The target was sporulation protein YabP from Coprococcus.

Target sequence: MAEAANKNKPHKLIIDNRNSMSMTGVTKVISIDTDLVLLVTEQGKLKITGKNMQASTLDLDKGILELTGNFNTMVYSGEKEGALSLKSLFK

Starting nanobody, numbered sequentially rather than by an antibody scheme: QLQLVESGGGLVQAGGSMRLSCAASGSIRVFIMGWHRQAPGKQRELVAAIANQMTDIDDSVKGRFTISRDNTKNTVYLQMNSLKVEDTAVYYCARYRLDDGDWDYWGQGTQVTVSS

In silico complex, binder last:
């Protein structure tokens, strides 16, 4: 049976031993800090908390992000217009 | 320990243009970067910010200033057009830390002076 055409980039998140994480369907990276990561994925905004987090691979043309660190939470929210604004992050 | 160095400032006539550069000692690809300015007797203010695929420009300079970056050179740019005397300030580059909700890794600054 032929695989479905890759027209919509599916979002997958795989965590190995809570110290390595691989993602597809990443559309934007807002920032990757050591304790807090903010992303936009095909399935909404994703907030990741943890420690010593850093990107090991980033290819936004293919929607691929790989992280290392110690991962604590992974929280999705629906895309909201205000949540995508850089201005809302600043004082 | 990221280090940031601004360059490209100087004297320019009102109505002129200038491009500032902020060279980083390491990768800035996954960080929020910003240009700030401090005019004499005023507080430092954010002028423009850039994340990987998003930008924000302060309303006071919207339409005149643009921010961009070259990740292969680890450099952020501020293009300033239609300069006014009130744009005279020291311009600083900085990184925004989501963890702290504040800016860090400030450069030394570059002076921009707009004469009438």
């Amino acid at each position: 049976m032929a695989e479905a055409a890759n027209k919509n980039k599916p979002h997958k998140l795989i965590i190995d031993n809570r110290n390595s994480m691989s993602m597809t369907g990443v559309t934007k990276v807002i920032s990757i800090d050591t304790d807090l990561v903010l992303l936009v994925t095909e399935q909404g905004k994703l907030k990741i908390t943890g420690k010593n987090m850093q990107a090991s691979t980033l290819d936004l043309d293919k929607g691929i992000l790989e992280l290392t660190g110690n991962f604590n939470t992974m929280v999705y929210s629906g895309e909201k217009e205000g949540a995508l604004s850089l201005k809302s992050l600043f004082k | 320990q990221l280090q940031l160095v601004e360059s490209g400032g100087g004297l320019v006539q009102a109505g002129g243009s200038m491009r500032l550069s902020c060279a980083a000692s390491g990768s800035i690809r996954v960080f929020i970067m910003g240009w700030h300015r401090q005019a004499p007797g005023k507080q430092r203010e954010l002028v423009a910010a850039i994340a990987n695929q998003m930008t924000d420009i302060d309303d006071s300079v919207k339409g005149r200033f643009t921010i961009s970056r070259d990740n292969t050179k680890n450099t952020v740019y501020l293009q300033m057009n239609s300069l006014k005397v009130e744009d005279t300030a020291v311009y600083y580059c900085a990184r925004y830390r989501l963890d702290d909700g504040d800016w860090d890794y400030w450069g030394q600054g570059t002076q921009v002076t707009v004469s009438s």

All structures were computed, so every effect on binding is a prediction and not a measurement.

With tryptophan in place of the binder's Ile32 and threonine in place of its Arg97, predicted binding was worse than for the starting design. In CDR1, Ile32 had rested against target Ile30, Ser31 and Phe90, while Arg97 in CDR3 had only grazed target Asp33 and Thr34. The mutant could not be placed reliably on the target. Tryptophan may have been too bulky, but the effects of the two swaps could not be separated. The starting design remained the incumbent.

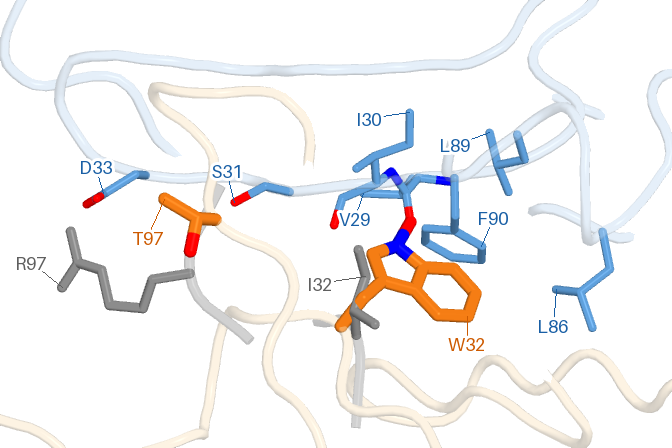
Tryptophan in place of Ile32 and threonine in place of Arg97, with old side chains in gray, new ones in orange and target residues, including Ile30, Ser31, Asp33 and Phe90, in blue. Only one of the repeated predictions is pictured each time, with dashes for its possible hydrogen bonds; the description keeps to bonds found in a majority of the models.

For this binder, leucine in place of Tyr96 was predicted to hinder binding. The CDR3 tyrosine had hydrogen-bonded to the backbone of target Leu89 and leaned on target Phe90. Leucine offers neither a hydroxyl nor a ring, but the mutant yielded no dependable complex, so it was unclear whether those losses or its own branched shape mattered. The swap was dropped.

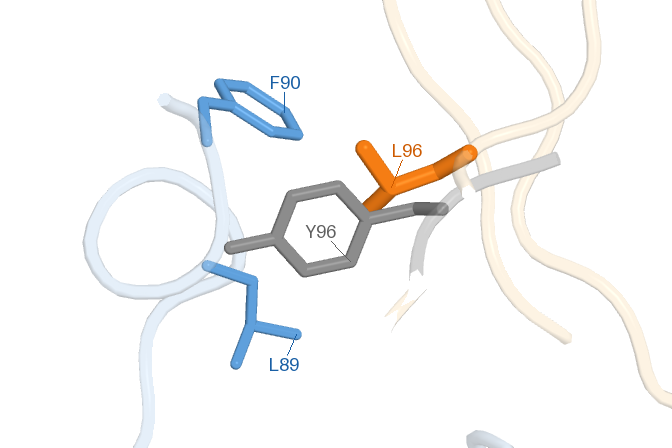
Leucine in place of Tyr96, beside target Leu89 and Phe90.

Valine in place of Asn52, when introduced into the incumbent, seemed favorable to predicted binding. The CDR2 asparagine had scarcely reached target Val29 and Leu60. Valine nestled against both, as well as target Ile30, with which it formed a backbone-to-backbone hydrogen bond. The binder's neighboring Gln53 also gained hydrogen bonds to the backbone of target Val29. A nonpolar, beta-branched residue probably suited this greasy patch and encouraged pairing with the target's strand. This mutant became the incumbent.

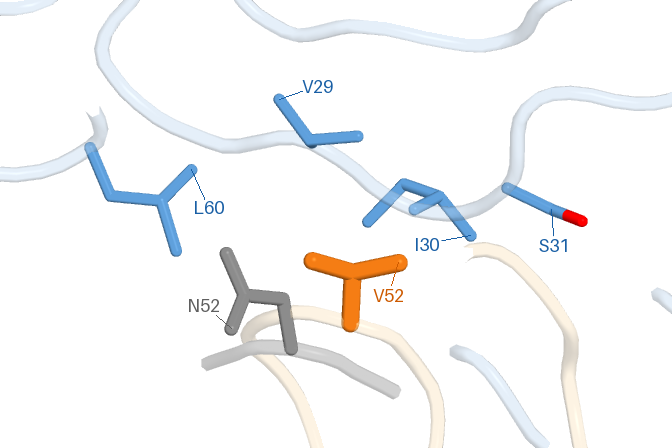
Valine in place of Asn52, with target Val29, Ile30, Ser31 and Leu60.

The binder with histidine in place of Phe31 roughly matched the incumbent in predicted binding. The CDR1 phenylalanine had lain against target Asp33, whereas histidine only brushed target Ser31, Ile32 and Asp33. Binder Asp99 lost its contacts with target Asp33, and binder Ile32 no longer met target Leu86. These losses apparently cost little, but the swap was not kept.

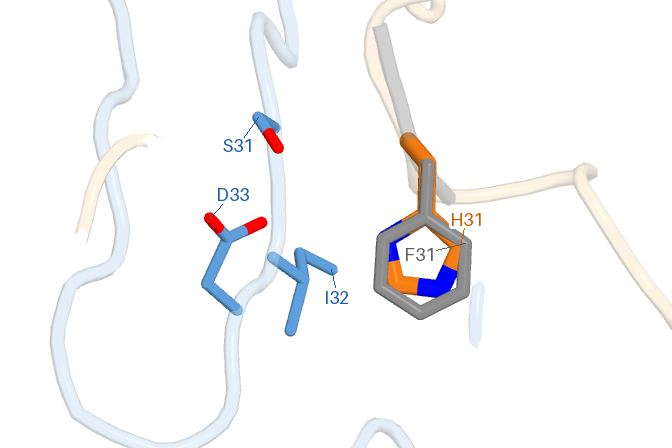
Histidine in place of Phe31, near target Ser31, Ile32 and Asp33.

Under a double swap, phenylalanine in place of both Arg29 and Leu98, computed binding was far worse. Binder Arg29 in CDR1 had made only marginal contact with target Leu58. Leu98 in CDR3, however, had sat among target Asp33, Leu36, Leu38 and Leu89, with its backbone hydrogen-bonded to that aspartate. No trustworthy bound arrangement emerged. Crowding by a rigid ring at position 98 was a plausible cause, although neither swap was tested alone, and both were discarded.

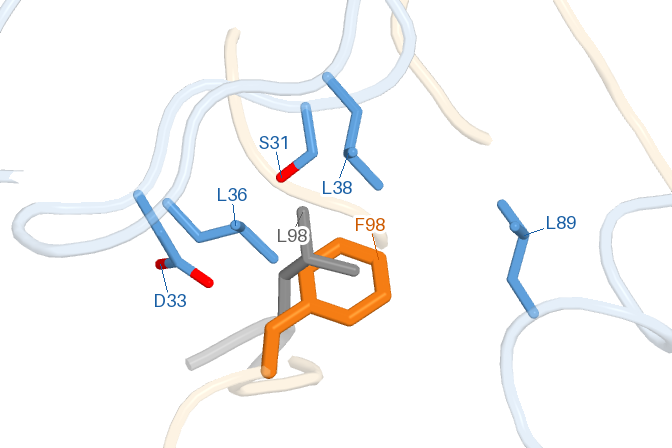
Phenylalanine in place of Leu98, among target Ser31, Asp33, Leu36, Leu38 and Leu89.

For this binder, histidine in place of Phe31 together with glycine in place of Tyr96 helped predicted binding. Histidine now hydrogen-bonded to target Asp33, while glycine gave up the tyrosine's hydrogen bond and close contacts around target Leu89 and Phe90. Binder Leu46 and Ala49 shifted their contacts from target Phe90 to target Lys87 and Leu86, respectively, and binder Asp56 gained a hydrogen bond to target Ser85.

Histidine alone had been neutral, so the gain appeared to need the glycine, possibly in cooperation with it. Removing the side chain at position 96 may have let the target's C-terminal segment resettle in a way that leucine had not allowed. Both swaps were carried forward.

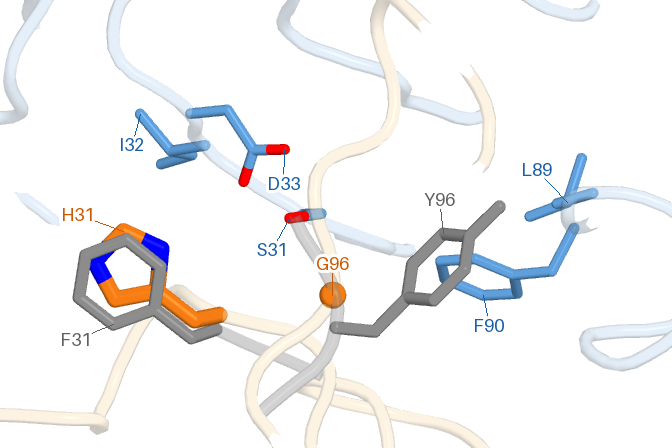
Histidine in place of Phe31 and glycine in place of Tyr96, with target Asp33, Leu89 and Phe90.

In the new incumbent, glutamate in place of Asp102 seemed inconsequential for modeled binding. The CDR3 aspartate had lightly touched target Phe90, and the longer glutamate formed a salt bridge with target Lys91. An ion pair at a chain end may be too mobile and hydrated to contribute much. Aspartate was retained.

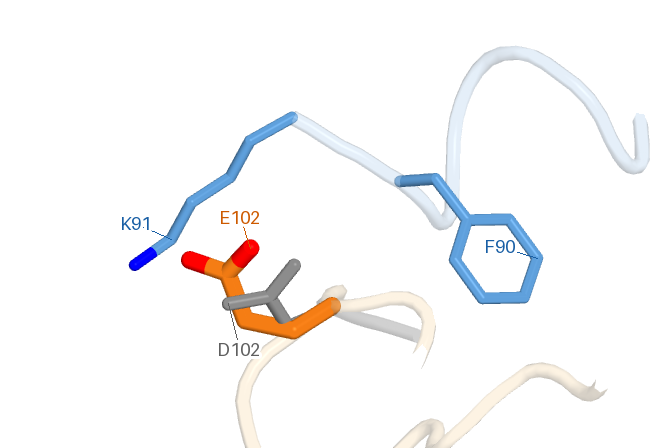
Glutamate in place of Asp102, near target Phe90 and Lys91.

The binder with serine in place of Asp100 was predicted to outbind the incumbent. The aspartate had hardly met target Lys91, whereas serine hydrogen-bonded to it through the binder's backbone, and binder Asp102 gained a salt bridge to the same lysine. Because a similar bridge had just brought no benefit, a better CDR3 conformation or reduced negative charge was the likelier explanation. Serine was adopted.

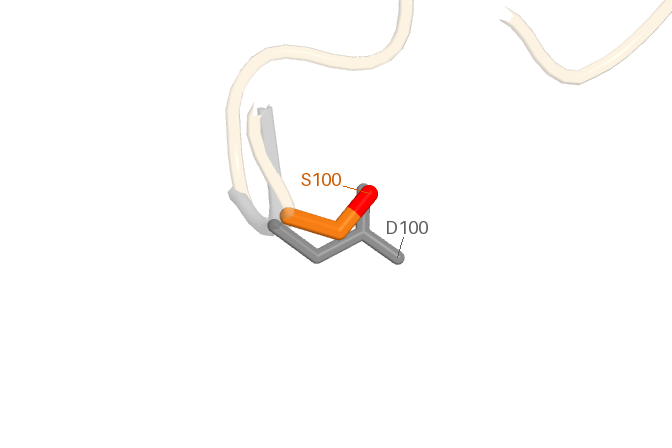
Serine in place of Asp100, with no target residue close enough to be drawn.

With leucine in place of Val30, predicted binding was essentially unaffected. Both versions of this CDR1 residue lay against target Ile32 and used their backbone to hydrogen-bond with target Ser31 and Ile32. Such main-chain pairing presumably tolerated a slightly larger aliphatic side chain. The incumbent kept valine.

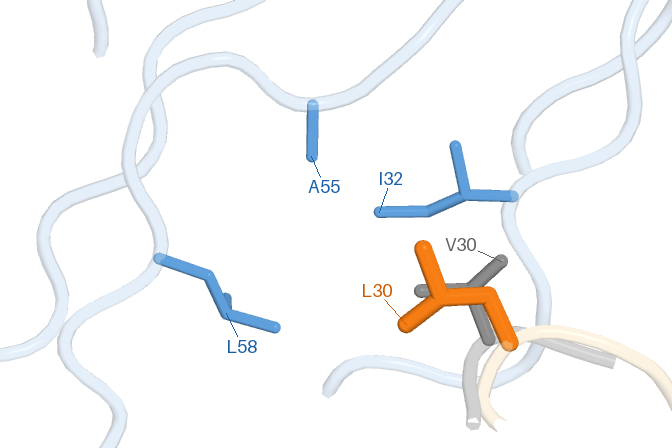
Leucine in place of Val30, with target Ile32, Ala55 and Leu58.

For this binder, tyrosine in place of Ala51 severely hindered computed binding. The small CDR2 alanine had fitted against target Ile30 and Leu86, and the mutant could not be positioned with any certainty. The space between these hydrophobic residues probably admitted a methyl group but not a phenol ring, and the swap was rejected.

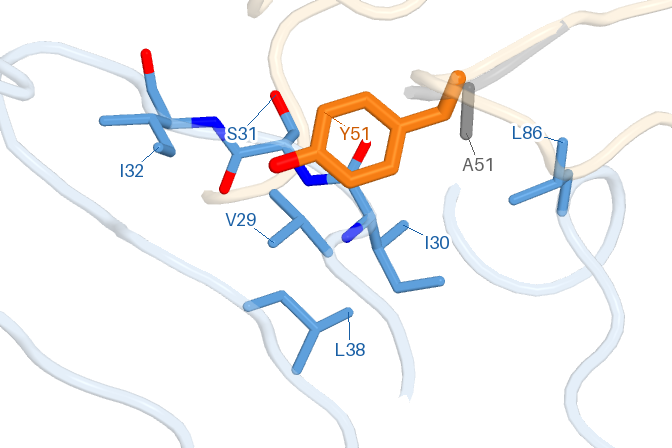
Tyrosine in place of Ala51, laid onto the earlier design's pose, with target residues including Ile30, Leu38 and Leu86.

Arginine in place of Asp99 appeared favorable to predicted binding when set into the incumbent. The CDR3 aspartate had contacted target Leu36 but held its negative charge close to target Asp35. Arginine lay along both residues and hydrogen-bonded to the backbone of that target aspartate. Relief of charge repulsion probably explained the gain, which came even though binder Asp102 lost its salt bridge to target Lys91. This mutant became the incumbent.

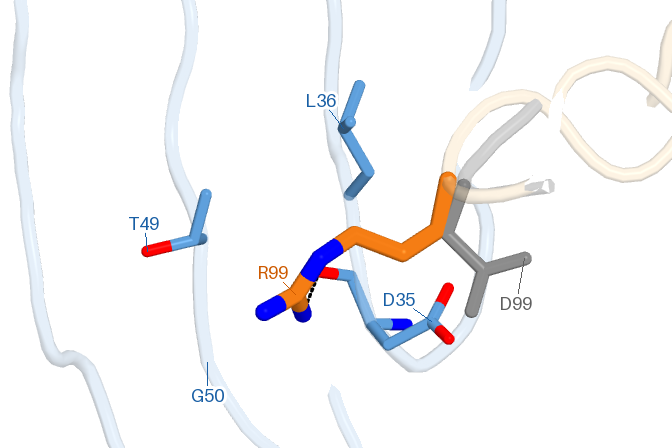
Arginine in place of Asp99, with target Asp35, Leu36, Thr49 and Gly50.

The binder with aspartate in place of Gln53 and tyrosine in place of Trp103 fell far short of the incumbent in predicted binding. In CDR2, aspartate still met target Leu60 but lost the glutamine's contact with target Lys28 and its hydrogen bonds to target Val29. Binder Val52 also let go of target Ile30 and Leu60. In CDR3, tyrosine contacted target Phe90 as tryptophan had. The pattern pointed to disrupted strand pairing around position 53, though neither swap was isolated. Neither was kept.

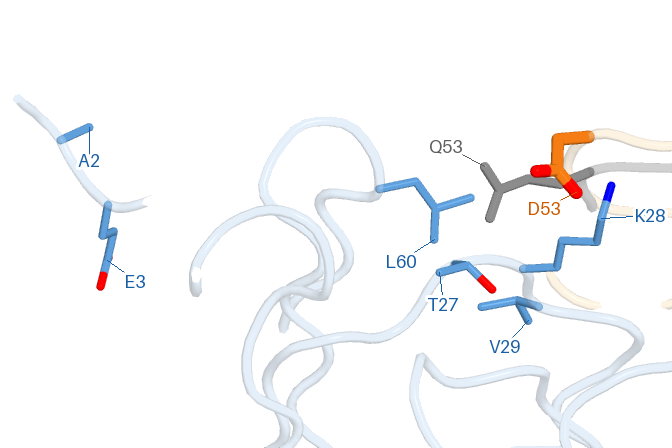
Aspartate in place of Gln53, with target residues including Lys28, Val29 and Leu60.

With arginine in place of Thr55, modeled binding was about the same. Either residue at this CDR2 position only skimmed target Leu86, and the added charge found no partner, so threonine stayed.

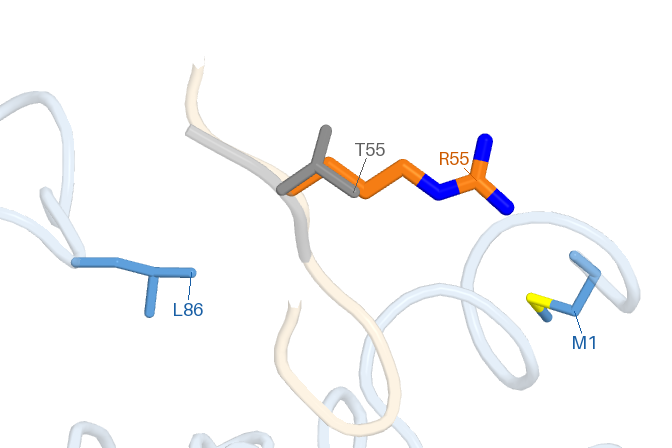
Arginine in place of Thr55, near target Met1 and Leu86.

For this binder, serine in place of Thr55 was predicted to be binding-neutral. Contact with target Leu86 remained faint, suggesting that the threonine's methyl group did little. Binder Met54 lost contact with target Ser85 at no evident cost, and the incumbent stood.

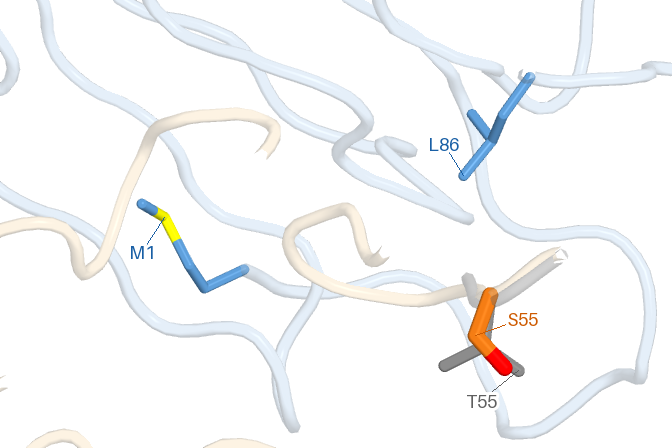
Serine in place of Thr55, near target Met1 and Leu86.

Phenylalanine in place of Arg99, when put into the incumbent, seemed of little consequence for computed binding. The ring still lay against target Asp35 and Leu36, although the arginine's hydrogen bond disappeared, as did the contact between binder Arg29 and target Leu58. That an uncharged residue served about as well supported the inference that removing the aspartate had mattered more than adding a positive charge. Arginine was retained.

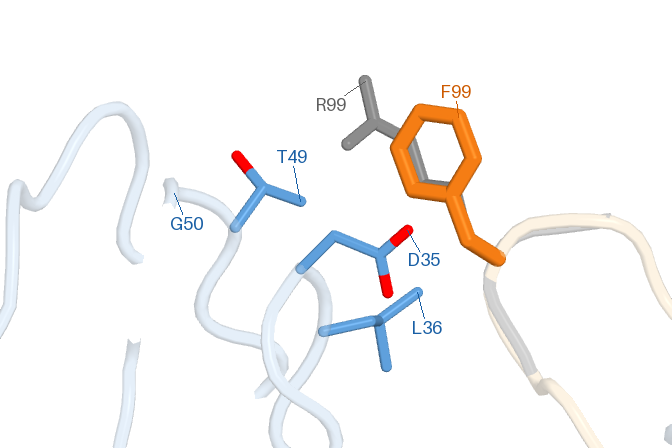
Phenylalanine in place of Arg99, with target Asp35, Leu36, Thr49 and Gly50.

The binder with arginine in place of Gln53 underperformed the incumbent in predicted binding. Arginine gained a salt bridge with target Asp61 and a hydrogen bond to the backbone of target Leu60, but gave up the glutamine's contacts with target Lys28 and Val29. Binder Val52 left target Ile30 and paired with the backbone of target Val29 instead, while a hydrogen bond to target Ser31 passed from binder Val30 to binder Ile32. The new ion pair apparently did not compensate for this altered pairing, and glutamine stayed.

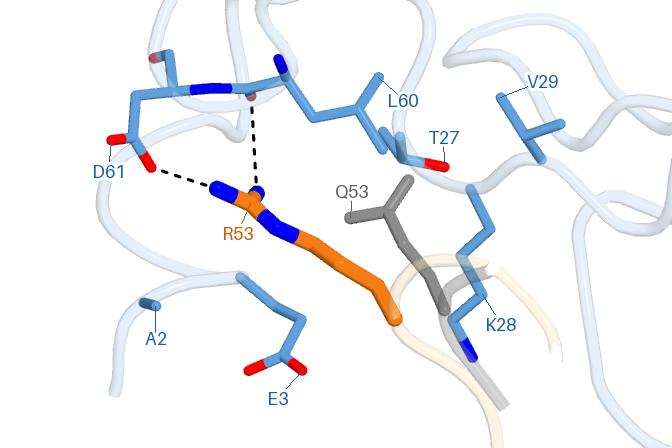
Arginine in place of Gln53, with target residues including Lys28, Val29, Leu60 and Asp61.

Under the combination of phenylalanine in place of Ala49 and isoleucine in place of Arg97, predicted binding was far worse. In CDR2, phenylalanine extended the alanine's contact with target Leu86 to target Lys87 and Phe90. In CDR3, isoleucine forfeited the arginine's salt bridge to target Asp35. Some contacts formed elsewhere, but binder His31 lost its hydrogen bond to target Asp33, and binder Ala51 and Leu46 parted from target Ile30 and Lys87, respectively. Lost polar pairing, displacement by the ring, or both could have been responsible. The pair was discarded.

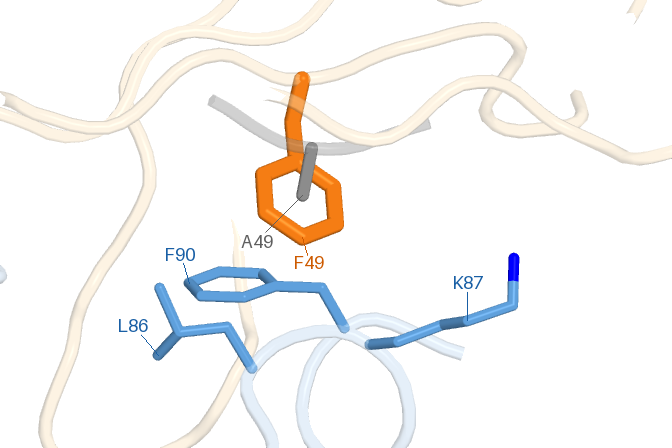
Phenylalanine in place of Ala49, beside target Leu86, Lys87 and Phe90.

For this binder, glutamate in place of Asp58 was neutral for predicted binding. Both acids formed a salt bridge from CDR2 to target Lys87, whose flexibility probably accommodated either length. Binder Ile32 gained contact with target Ile30, and binder Asp102 regained its bridge to target Lys91, without clear benefit. The swap was not adopted.

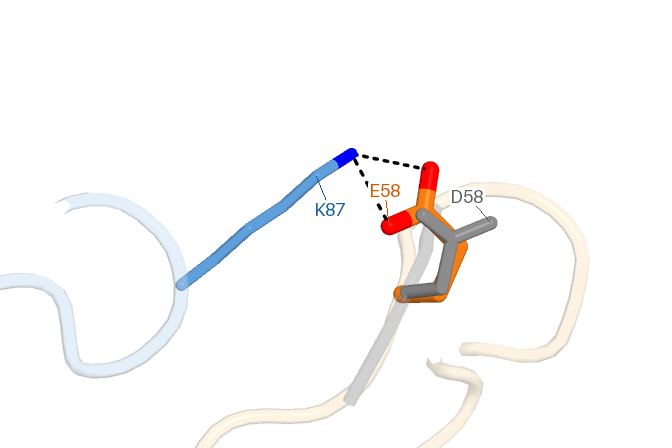
Glutamate in place of Asp58, beside target Lys87.

Isoleucine in place of Thr55 appeared to make no real difference to the incumbent's modeled binding. Like the other residues tried there, it made only glancing contact with target Leu86, consistent with a position at the edge of the interface. Threonine was again retained.

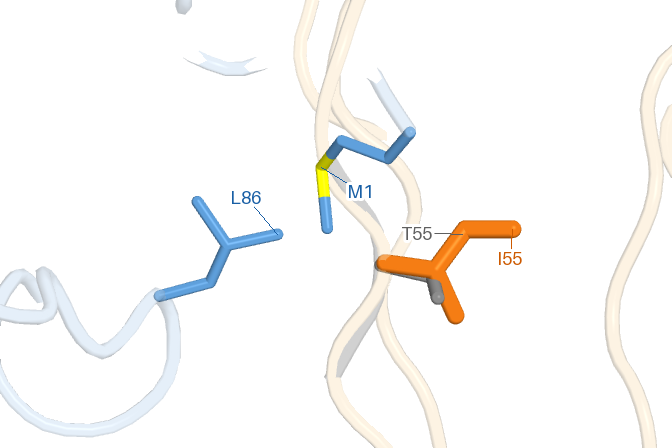
Isoleucine in place of Thr55, near target Met1 and Leu86.

The best design overall carried histidine in place of Phe31, valine in place of Asn52, glycine in place of Tyr96, arginine in place of Asp99 and serine in place of Asp100. It was predicted to bind far better than the starting design, and its interface was modeled with confidence.

Final sequence: QLQLVESGGGLVQAGGSMRLSCAASGSIRVHIMGWHRQAPGKQRELVAAIAVQMTDIDDSVKGRFTISRDNTKNTVYLQMNSLKVEDTAVYYCARGRLRSGDWDYWGQGTQVTVSS

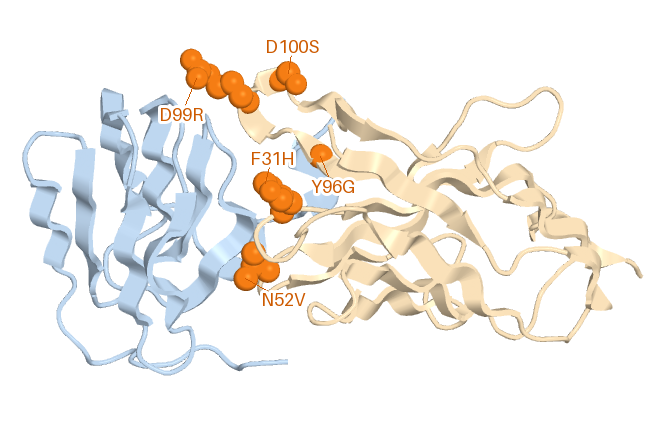
The whole final complex, with the target in pale blue, the binder in pale orange and the side chains that differ from the start as orange spheres.

Taken together, the predictions favored a binder that paired its backbone with the target strand from Val29 to Ile32. On the binder, this involved valine or leucine at position 30, a compact hydrophobic valine at 52 and neutral glutamine at 53. Binder Ile32, Ala49, Ala51, Met54, Leu98 and Trp103 covered the target's nonpolar surface, notably Ile30, Leu36, Leu38, Leu86 and Phe90. Near target Asp33 and Asp35, the favored binder combined a hydrogen-bonding His31 with Gly96, kept Arg97 and had a nonacidic residue at 99. Serine was preferred to aspartate at 100, either acid served at 58, and position 55 tolerated every swap tried.

The predictions argued against a bulky ring at binder position 51, leucine at 96, a negative charge at 99 and charged replacements at 53 that disturbed strand pairing. Large aromatics at 32, 49 and 98 were also suspect, although they were tested only in double swaps. An added salt bridge was not enough by itself to improve predicted binding.